# Side-chain preferences of a minibinder against a WXG100 family protein

The target is a WXG100 family type VII secretion target: MASWKAQILNSAATYKRAIQTGDFSKIQDDKSKYSDKDLKSMANEFPEVKVVMEDQATYHSGITDEHQAVTEDLESGHADKPTAIERVKAQGEKMKAESIANIDASTQRVLALLEGLPEDQQQRAADFWDALGNGFMLFWSTILTQVERIFEFVVEWLSQVWEQVKAAWQTVKGVWTQIWAWLQGLLS

The starting design is a 68-residue minibinder: MSKDEKLEKQIAAIQDTMRELRDEMKKLRKAISSGGSNSFNRIFIRFIRSIISNYRPLEKVLKKLLNQ

Computed backbone of the complex, before any changes:
């Protein structure tokens, strides 16, 4: 297996394991590895790699929209506490499964894309994909933690804390706006 | 576990979470001031600050529930 292929597959495995276990400590911090200038240069060189990450981010924002919709249904439907807890737990597991499935799909897209590049560019494109992936995973791990805390802290008291739950969902939406702004900034 | 014990644990968990987030912001601010400018870190600080601002009102509501 080509070295850059092994690298991308290993990163995907790390991301999926982190989602499954909730342990994000092995996600690499990419802040010291590449400057904004370096990332912009790679984005101009490999715009299609960035598009795969943008599509991944869009998919994951839809996952959080689904979880928000479940909490809205529970509050408006006046679900009893055991029902609310079970539905939020089930939706949390669904979020993880959907995330893992999209990471697999995105990984296959980027592997196919890089195969089509000149051989002397493939490793640099893989390094760019990993930089984007590590950045995305730092955002996603924080979103998952926030969603888990909403579940842990508030589902039992949902009606009493509903205004705070709504504010938390607006913060999650703001995170997606910030992720998008970060990705768009790579083009300029 | 009683209602009060559950609320006390949840309030403590919120307080611990806010402390952890403030510590993360401190690390990010230090990384920015060391000269390795990265827009990711600035965006992430704004996100963390927003999360903390959500937890404060939640902590207050849970404390109010504890006193009922």
């Amino acid at each position: 297996m080509a070295s850059w292929k092994a690298q991308i597959l290993n990163s995907a495995a790390t991301y999926k394991r982190a989602i499954q276990t909730g342990d994000f400590s092995k996600i690499q911090d990419d802040k010291s590895k590449y400057s904004d200038k370096d990332l912009k240069s790679m984005a101009n060189e490999f715009p299609e790699v960035k598009v795969v990450m943008e599509d991944q981010a869009t998919y994951h924002s839809g996952i959080t929209d689904e979880h928000q919709a479940v909490t809205e249904d529970l509050e408006s439907g006046h679900a009893d506490k055991p029902t609310a807890i079970e539905r939020v737990k089930a939706q949390g597991e669904k979020m993880k499964a959907e995330s893992i499935a999209n990471i697999d799909a995105s990984t296959q897209r980027v592997l196919a894309l890089l195969e089509g590049l000149p051989e002397d560019q493939q490793q640099r494109a893989a390094d760019f994909w990993d930089a984007l992936g590590n950045g995305f995973m730092l955002f996603w791990s924080t979103i998952l933690t926030q969603v888990e805390r909403i579940f842990e802290f508030v589902v039992e008291w949902l009606s009493q804390v509903w205004e705070q739950v709504k504010a938390a969902w607006q913060t999650v939406k703001g995170v997606w706006t910030q992720i998008w702004a970060w990705l768009q900034g790579l083009l300029s | 576990m009683s209602k009060d014990e559950k609320l006390e644990k949840q309030i403590a968990a919120i307080q611990d979470t806010m402390r952890e987030l403030r510590d993360e912001m401190k690390k990010l601010r230090k990384a920015i001031s060391s000269g390795g400018s990265n827009s990711f870190n600035r965006i992430f600080i704004r996100f963390i600050r927003s999360i903390i601002s959500n937890y404060r009102p939640l902590e207050k509501v849970l404390k109010k529930l504890l006193n009922q």

The site is largely helical. The binder's second helix runs from target Phe139 and Trp182, past Gln146 and Thr171, to Trp157, while its first helix lies against target Arg149, Phe153 and Trp157. All structures here are predicted, and each outcome is computed from the modelled interface rather than measured. Every mutant is made from the incumbent, the best design so far, and compared with it. Mutated residues always belong to the binder, and their contact partners to the target.

## The Phe139 and Trp182 patch and its surroundings

The first mutant has glutamine in place of Phe44, which rests against Leu138, Phe139 and Thr142, and aspartate in place of Arg46, which hydrogen-bonds to Gln178. Predicted affinity is higher, and this becomes the incumbent. Gln44 keeps the Leu138 and Phe139 contacts and hydrogen-bonds to Thr142, while Asp46 only grazes Gln178. An amide may suit the threonine hydroxyl better than a ring does, although neither mutation is tested alone.

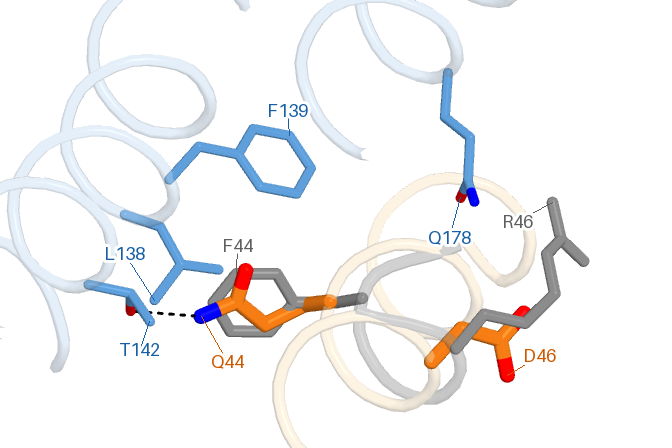
Gln44 and Asp46 (orange) replace the old side chains (gray) beside target Leu138, Phe139, Thr142 and Gln178 (blue). Only one of the repeated predictions is pictured each time, with dashes for its possible hydrogen bonds; only those that persist from model to model count as bonds in the text.

Next come glutamate in place of Ile43, glycine in place of Ile51 and arginine in place of Leu58. Ile43 touches Phe139, Gln178 and Trp182; Ile51 meets Gln146; Leu58 meets Val161 and Gln164. Computed affinity is far lower. The binder cannot be placed reliably, plausibly because its nonpolar face acquires charges and a helix-weakening glycine.

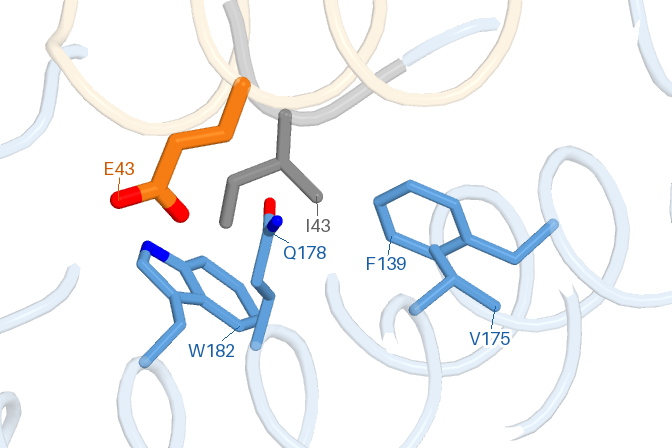
Glu43, overlaid on the incumbent's pose, with target Phe139, Val175, Gln178 and Trp182.

Ser39 hydrogen-bonds to Asp36 and touches Trp182, and Phe40 lies against Gly135, Phe139 and Trp182. With arginine in place of Ser39 and asparagine in place of Phe40, predicted affinity is lower. Both new residues merely skim the target, suggesting that the lost hydrogen bonds, aromatic packing or both matter.

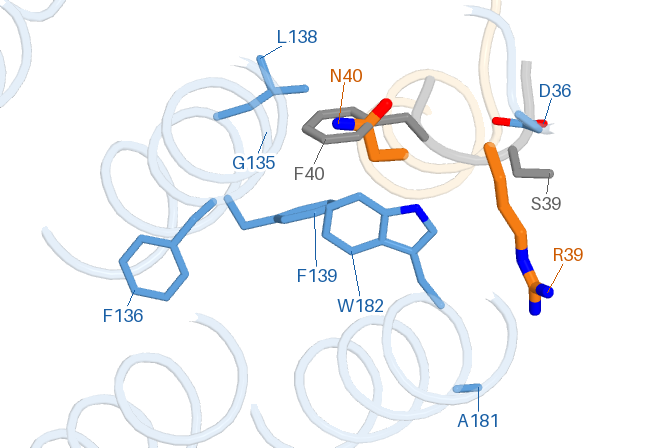
Arg39 and Asn40 near target Asp36, Gly135, Phe139 and Trp182.

Another mutant has lysine in place of Gly36, isoleucine in place of Asn41 and histidine in place of Asn54. Of the old residues, only Asn54 is firmly engaged, through a hydrogen bond to Thr171. Modelled affinity is essentially unchanged, so the incumbent stays. Lys36 and Ile41 just brush Ser32. His54 preserves the bond and rests on Ala167, Ala168 and Thr171, a gain perhaps offset by binder Tyr55 losing its packing against Gln146.

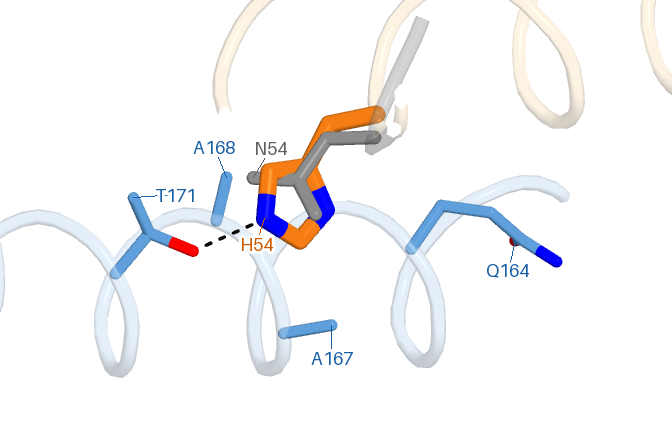
His54 with target Gln164, Ala167, Ala168 and Thr171.

## Around Trp157 and Val161

Lysine is put in place of both Asn38, which scarcely reaches Asp36, and Leu62, which leans on Trp157. Predicted affinity is much lower, and no dependable binding arrangement emerges. Since Asn38 makes so little contact, exchanging leucine for a charge beside the tryptophan is the likelier cause.

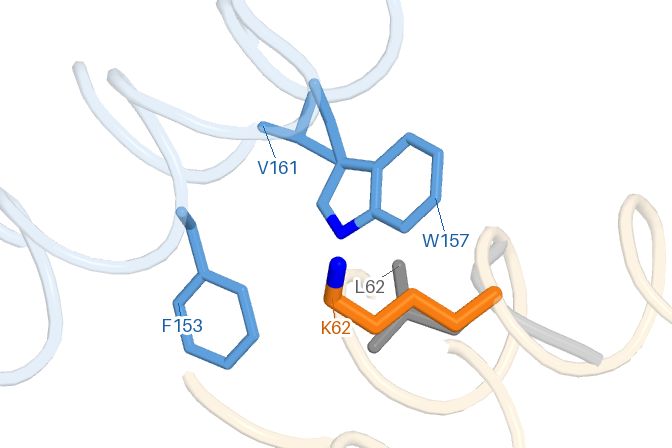
Lys62, overlaid on the incumbent's pose, with target Phe153, Trp157 and Val161.

Valine in place of Ile14 and leucine in place of Val61 alter residues that touch Phe153 and Val161, respectively. The result is far lower computed affinity. The modelled complex is too uncertain for contacts to explain why, but keeping side chains hydrophobic is evidently no guarantee of fit.

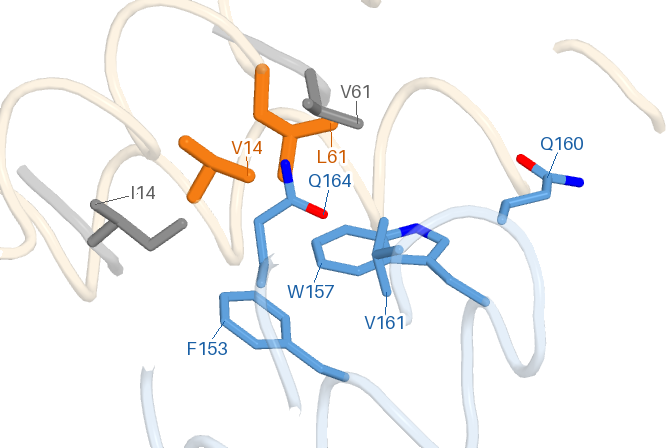
Val14 and Leu61 with target Phe153, Trp157 and Val161.

Gln44 contacts Leu138, Phe139 and Thr142, and Leu62 contacts Trp157. Glutamate in place of Gln44, with alanine in place of Leu62, gives much lower predicted affinity and leaves the binder's position unresolved. Both replacements of Leu62 fit a need for nonpolar bulk there, though the new charge near Phe139 may also cost.

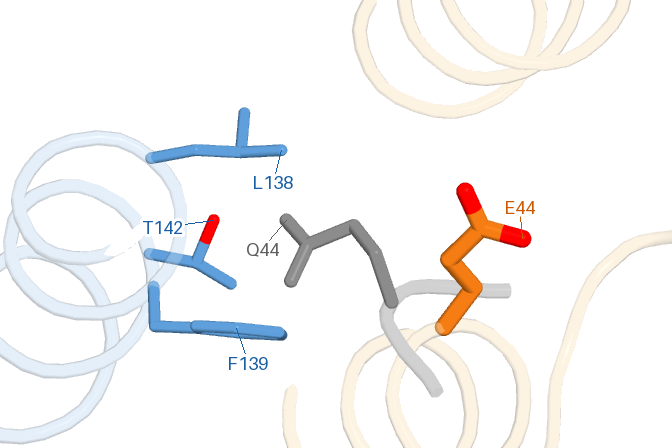
Glu44, overlaid on the incumbent's pose, with target Leu138, Phe139 and Thr142.

The following mutant carries methionine in place of Ile51, alanine in place of Pro57 and isoleucine in place of Leu58. Ile51 touches Gln146, Pro57 grazes Gln164, and Leu58 meets Val161 and Gln164. Affinity is predicted to be higher, and all three mutations are carried forward. Met51 extends to Ile150 and Thr171 while retaining Gln146, Ala57 stays peripheral, and Ile58 trades Val161 for Val154. Methionine's reach and the removal of a proline from the helix are both plausible contributors.

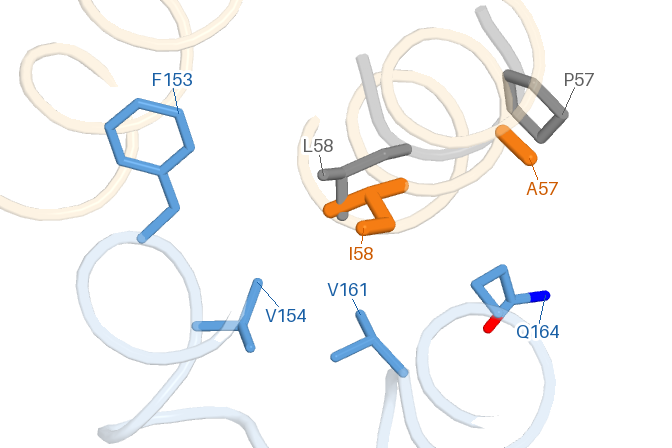
Ala57 and Ile58 with target Phe153, Val154, Val161 and Gln164.

In this incumbent, Lys6 forms a salt bridge with Glu156, Leu7 touches Trp157, and Ile58 meets Val154 and Gln164. With arginine in place of Lys6, asparagine in place of Leu7 and leucine in place of Ile58, modelled affinity is far lower. No trustworthy placement is found. Leu58 served in earlier incumbents and arginine keeps the charge, so suspicion falls mainly on polar Asn7.

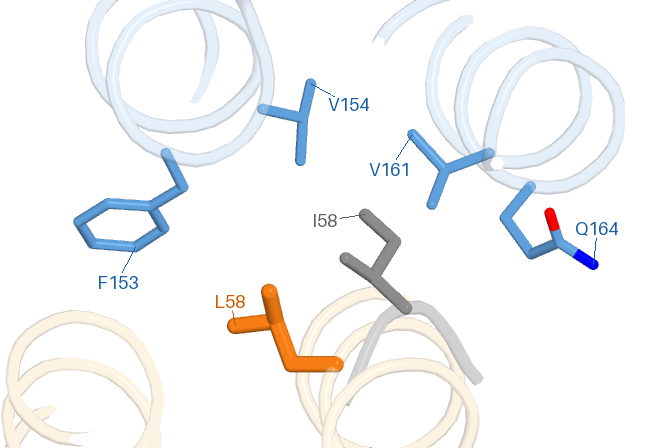
Leu58, overlaid on the incumbent's pose, with target Phe153, Val154, Val161 and Gln164.

## The centre, from Arg149 to Thr171

Serine in place of Gln10, methionine in place of Phe47 and leucine in place of Asn54 come together. Gln10 and Asn54 hydrogen-bond to Trp157 and Thr171, respectively, and Phe47 sits among Thr142, Ile143, Thr171, Val172 and Val175. Predicted affinity is much lower. Ser10 bonds to the Phe153 backbone instead, Met47 gains Phe139 but loses Thr171 and Val172, and Leu54 retains only packing against Ala168. The missing ring or either original hydrogen bond could be responsible.

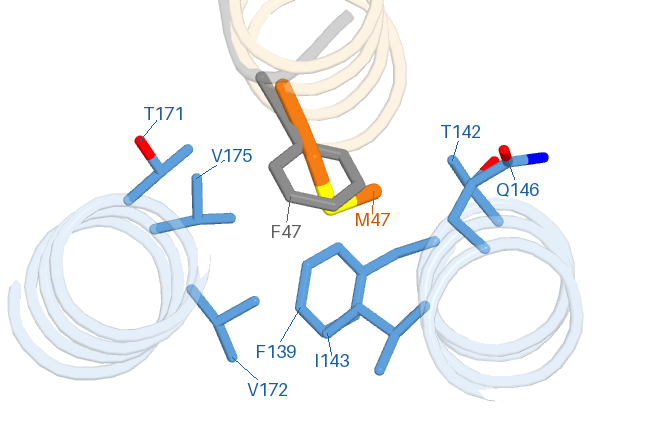
Met47 among target Phe139, Thr142, Ile143, Thr171, Val172 and Val175.

Leu21 and Met51 both touch Gln146, the latter also reaching Ile150 and Thr171. Glutamine in place of Leu21 and glutamate in place of Met51 yield lower computed affinity. Gln21 hardly meets the target, Glu51 exchanges Ile150 for Ala168, and binder Ile14 and Thr17 lose Phe153. Reduced nonpolar packing is a likely reason.

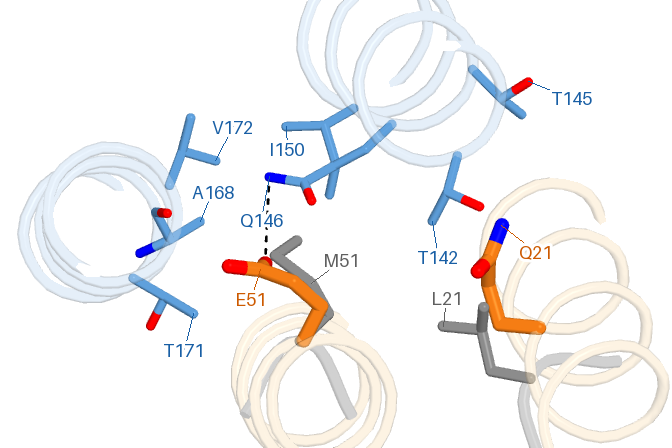
Gln21 and Glu51 with target Thr142, Gln146, Ile150 and Thr171.

Phenylalanine in place of Leu7, a partner of Trp157, is paired with isoleucine in place of Met51, which spans Gln146, Ile150 and Thr171. Expected affinity is far lower. Phe7 still touches Trp157, whereas Ile51 falls short of Ile150. That loss may matter, but Ile51 was present in earlier incumbents, so the bulkier Phe7 may also fit poorly.

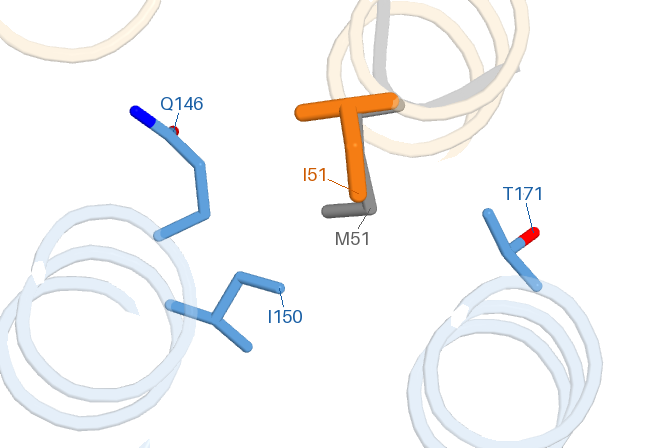
Ile51 with target Gln146, Ile150 and Thr171.

Thr17 hydrogen-bonds to Arg149 and touches Phe153, while Ile43 lies on Phe139, Gln178 and Trp182. The mutant with glutamate in place of Thr17 and histidine in place of Ile43 has much lower predicted affinity. Glu17 forms a salt bridge with Arg149, and His43 keeps its neighbours and hydrogen-bonds to Gln178. These gains may not repay placing a polar ring among aromatics, or the packing lost between position 17 and Phe153 and between binder Gln44 and Phe139.

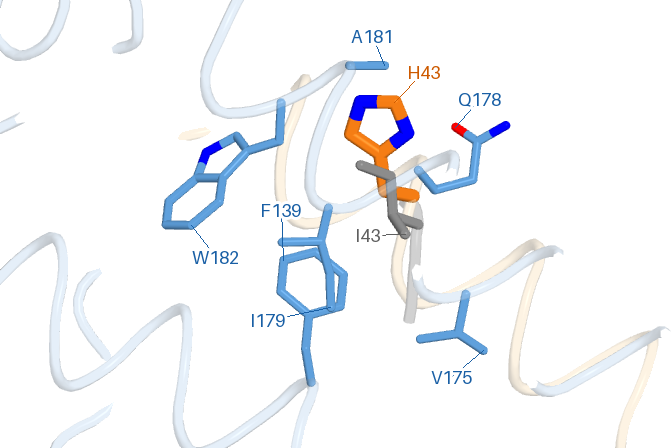
His43 with target Phe139, Gln178, Ile179 and Trp182.

A further mutant has lysine in place of Ala13, isoleucine in place of Thr17 and aspartate in place of Asn54. Ala13 touches Phe153, Thr17 contacts Arg149 and Phe153, and Asn54 contacts Ala168 and Thr171. Computed affinity is higher, making this the incumbent. Lys13 forms a salt bridge with Glu152, Ile17 lies along Arg149, and Asp54 preserves the hydrogen bond to Thr171. Binder Ser37 also gains a backbone hydrogen bond with Tyr34. The new charge pair may help, though its effect is not isolated.

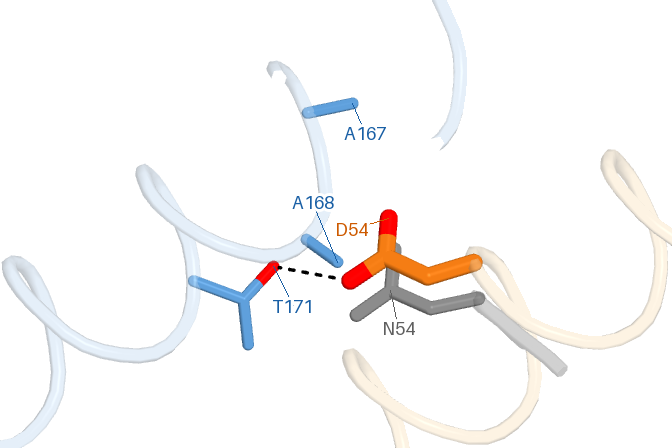
Asp54 with target Ala167, Ala168 and Thr171.

Gln10 and Asp54 hydrogen-bond to Trp157 and Thr171, respectively, while Arg56 has no consistent partner. With leucine in place of Gln10, proline in place of Asp54 and lysine in place of Arg56, predicted affinity is far lower. Leu10 and Pro54 still touch the target but lose those bonds, and Lys56 remains unengaged. The lost bonds probably contribute, and proline may also distort the helix.

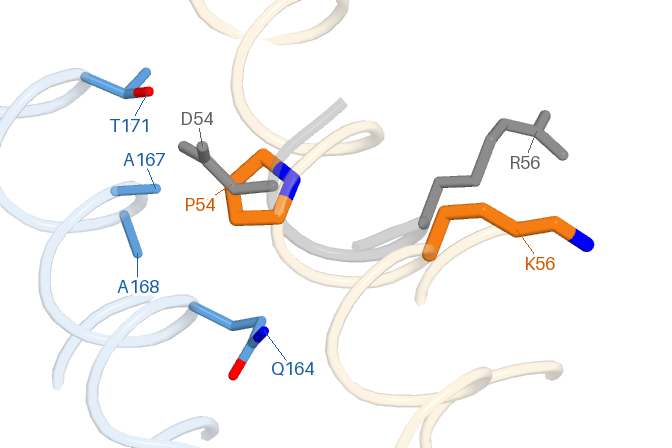
Pro54 and Lys56 with target Gln164, Ala167, Ala168 and Thr171.

## The interface as a whole

The best design carries Lys13, Ile17, Gln44, Asp46, Met51, Asp54, Ala57 and Ile58, and its predicted affinity is far higher than that of the start.

Its sequence is: MSKDEKLEKQIAKIQDIMRELRDEMKKLRKAISSGGSNSFNRIQIDFIRSMISDYRAIEKVLKKLLNQ

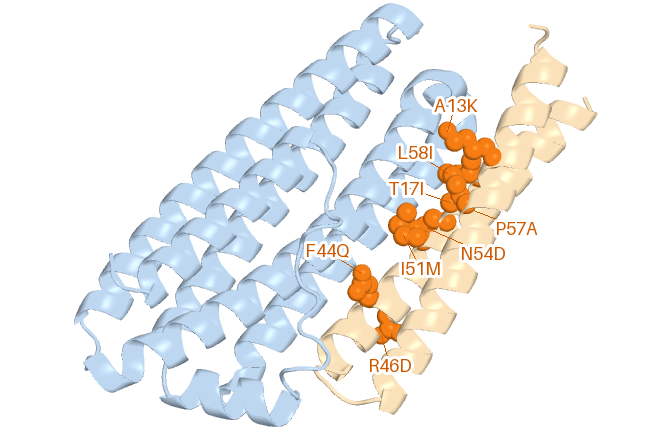
The final complex, with the target pale blue, the binder pale orange and side chains that differ from the start as orange spheres.

Because mutations come in groups, preferences at single positions remain inferences. The predictions favor a nonpolar binder face: Phe40 and Ile43 against target Phe139 and Trp182, Phe47 against Val172 and Val175, a long Met51 reaching Ile150, Ile14 and Ile58 on Phe153, Val61 on Val161, and leucines at 7 and 62 on Trp157.

They also favor polar binder residues with specific partners: Ser39 with Asp36, Gln44 with Thr142, Gln10 with Trp157, a hydrogen-bonding side chain at 54 with Thr171, and lysines at 6 and 13 with Glu156 and Glu152. They disfavor charged or polar replacements on the nonpolar face, proline or glycine midway along the second helix, and even modest reshaping of positions 14 and 61 together.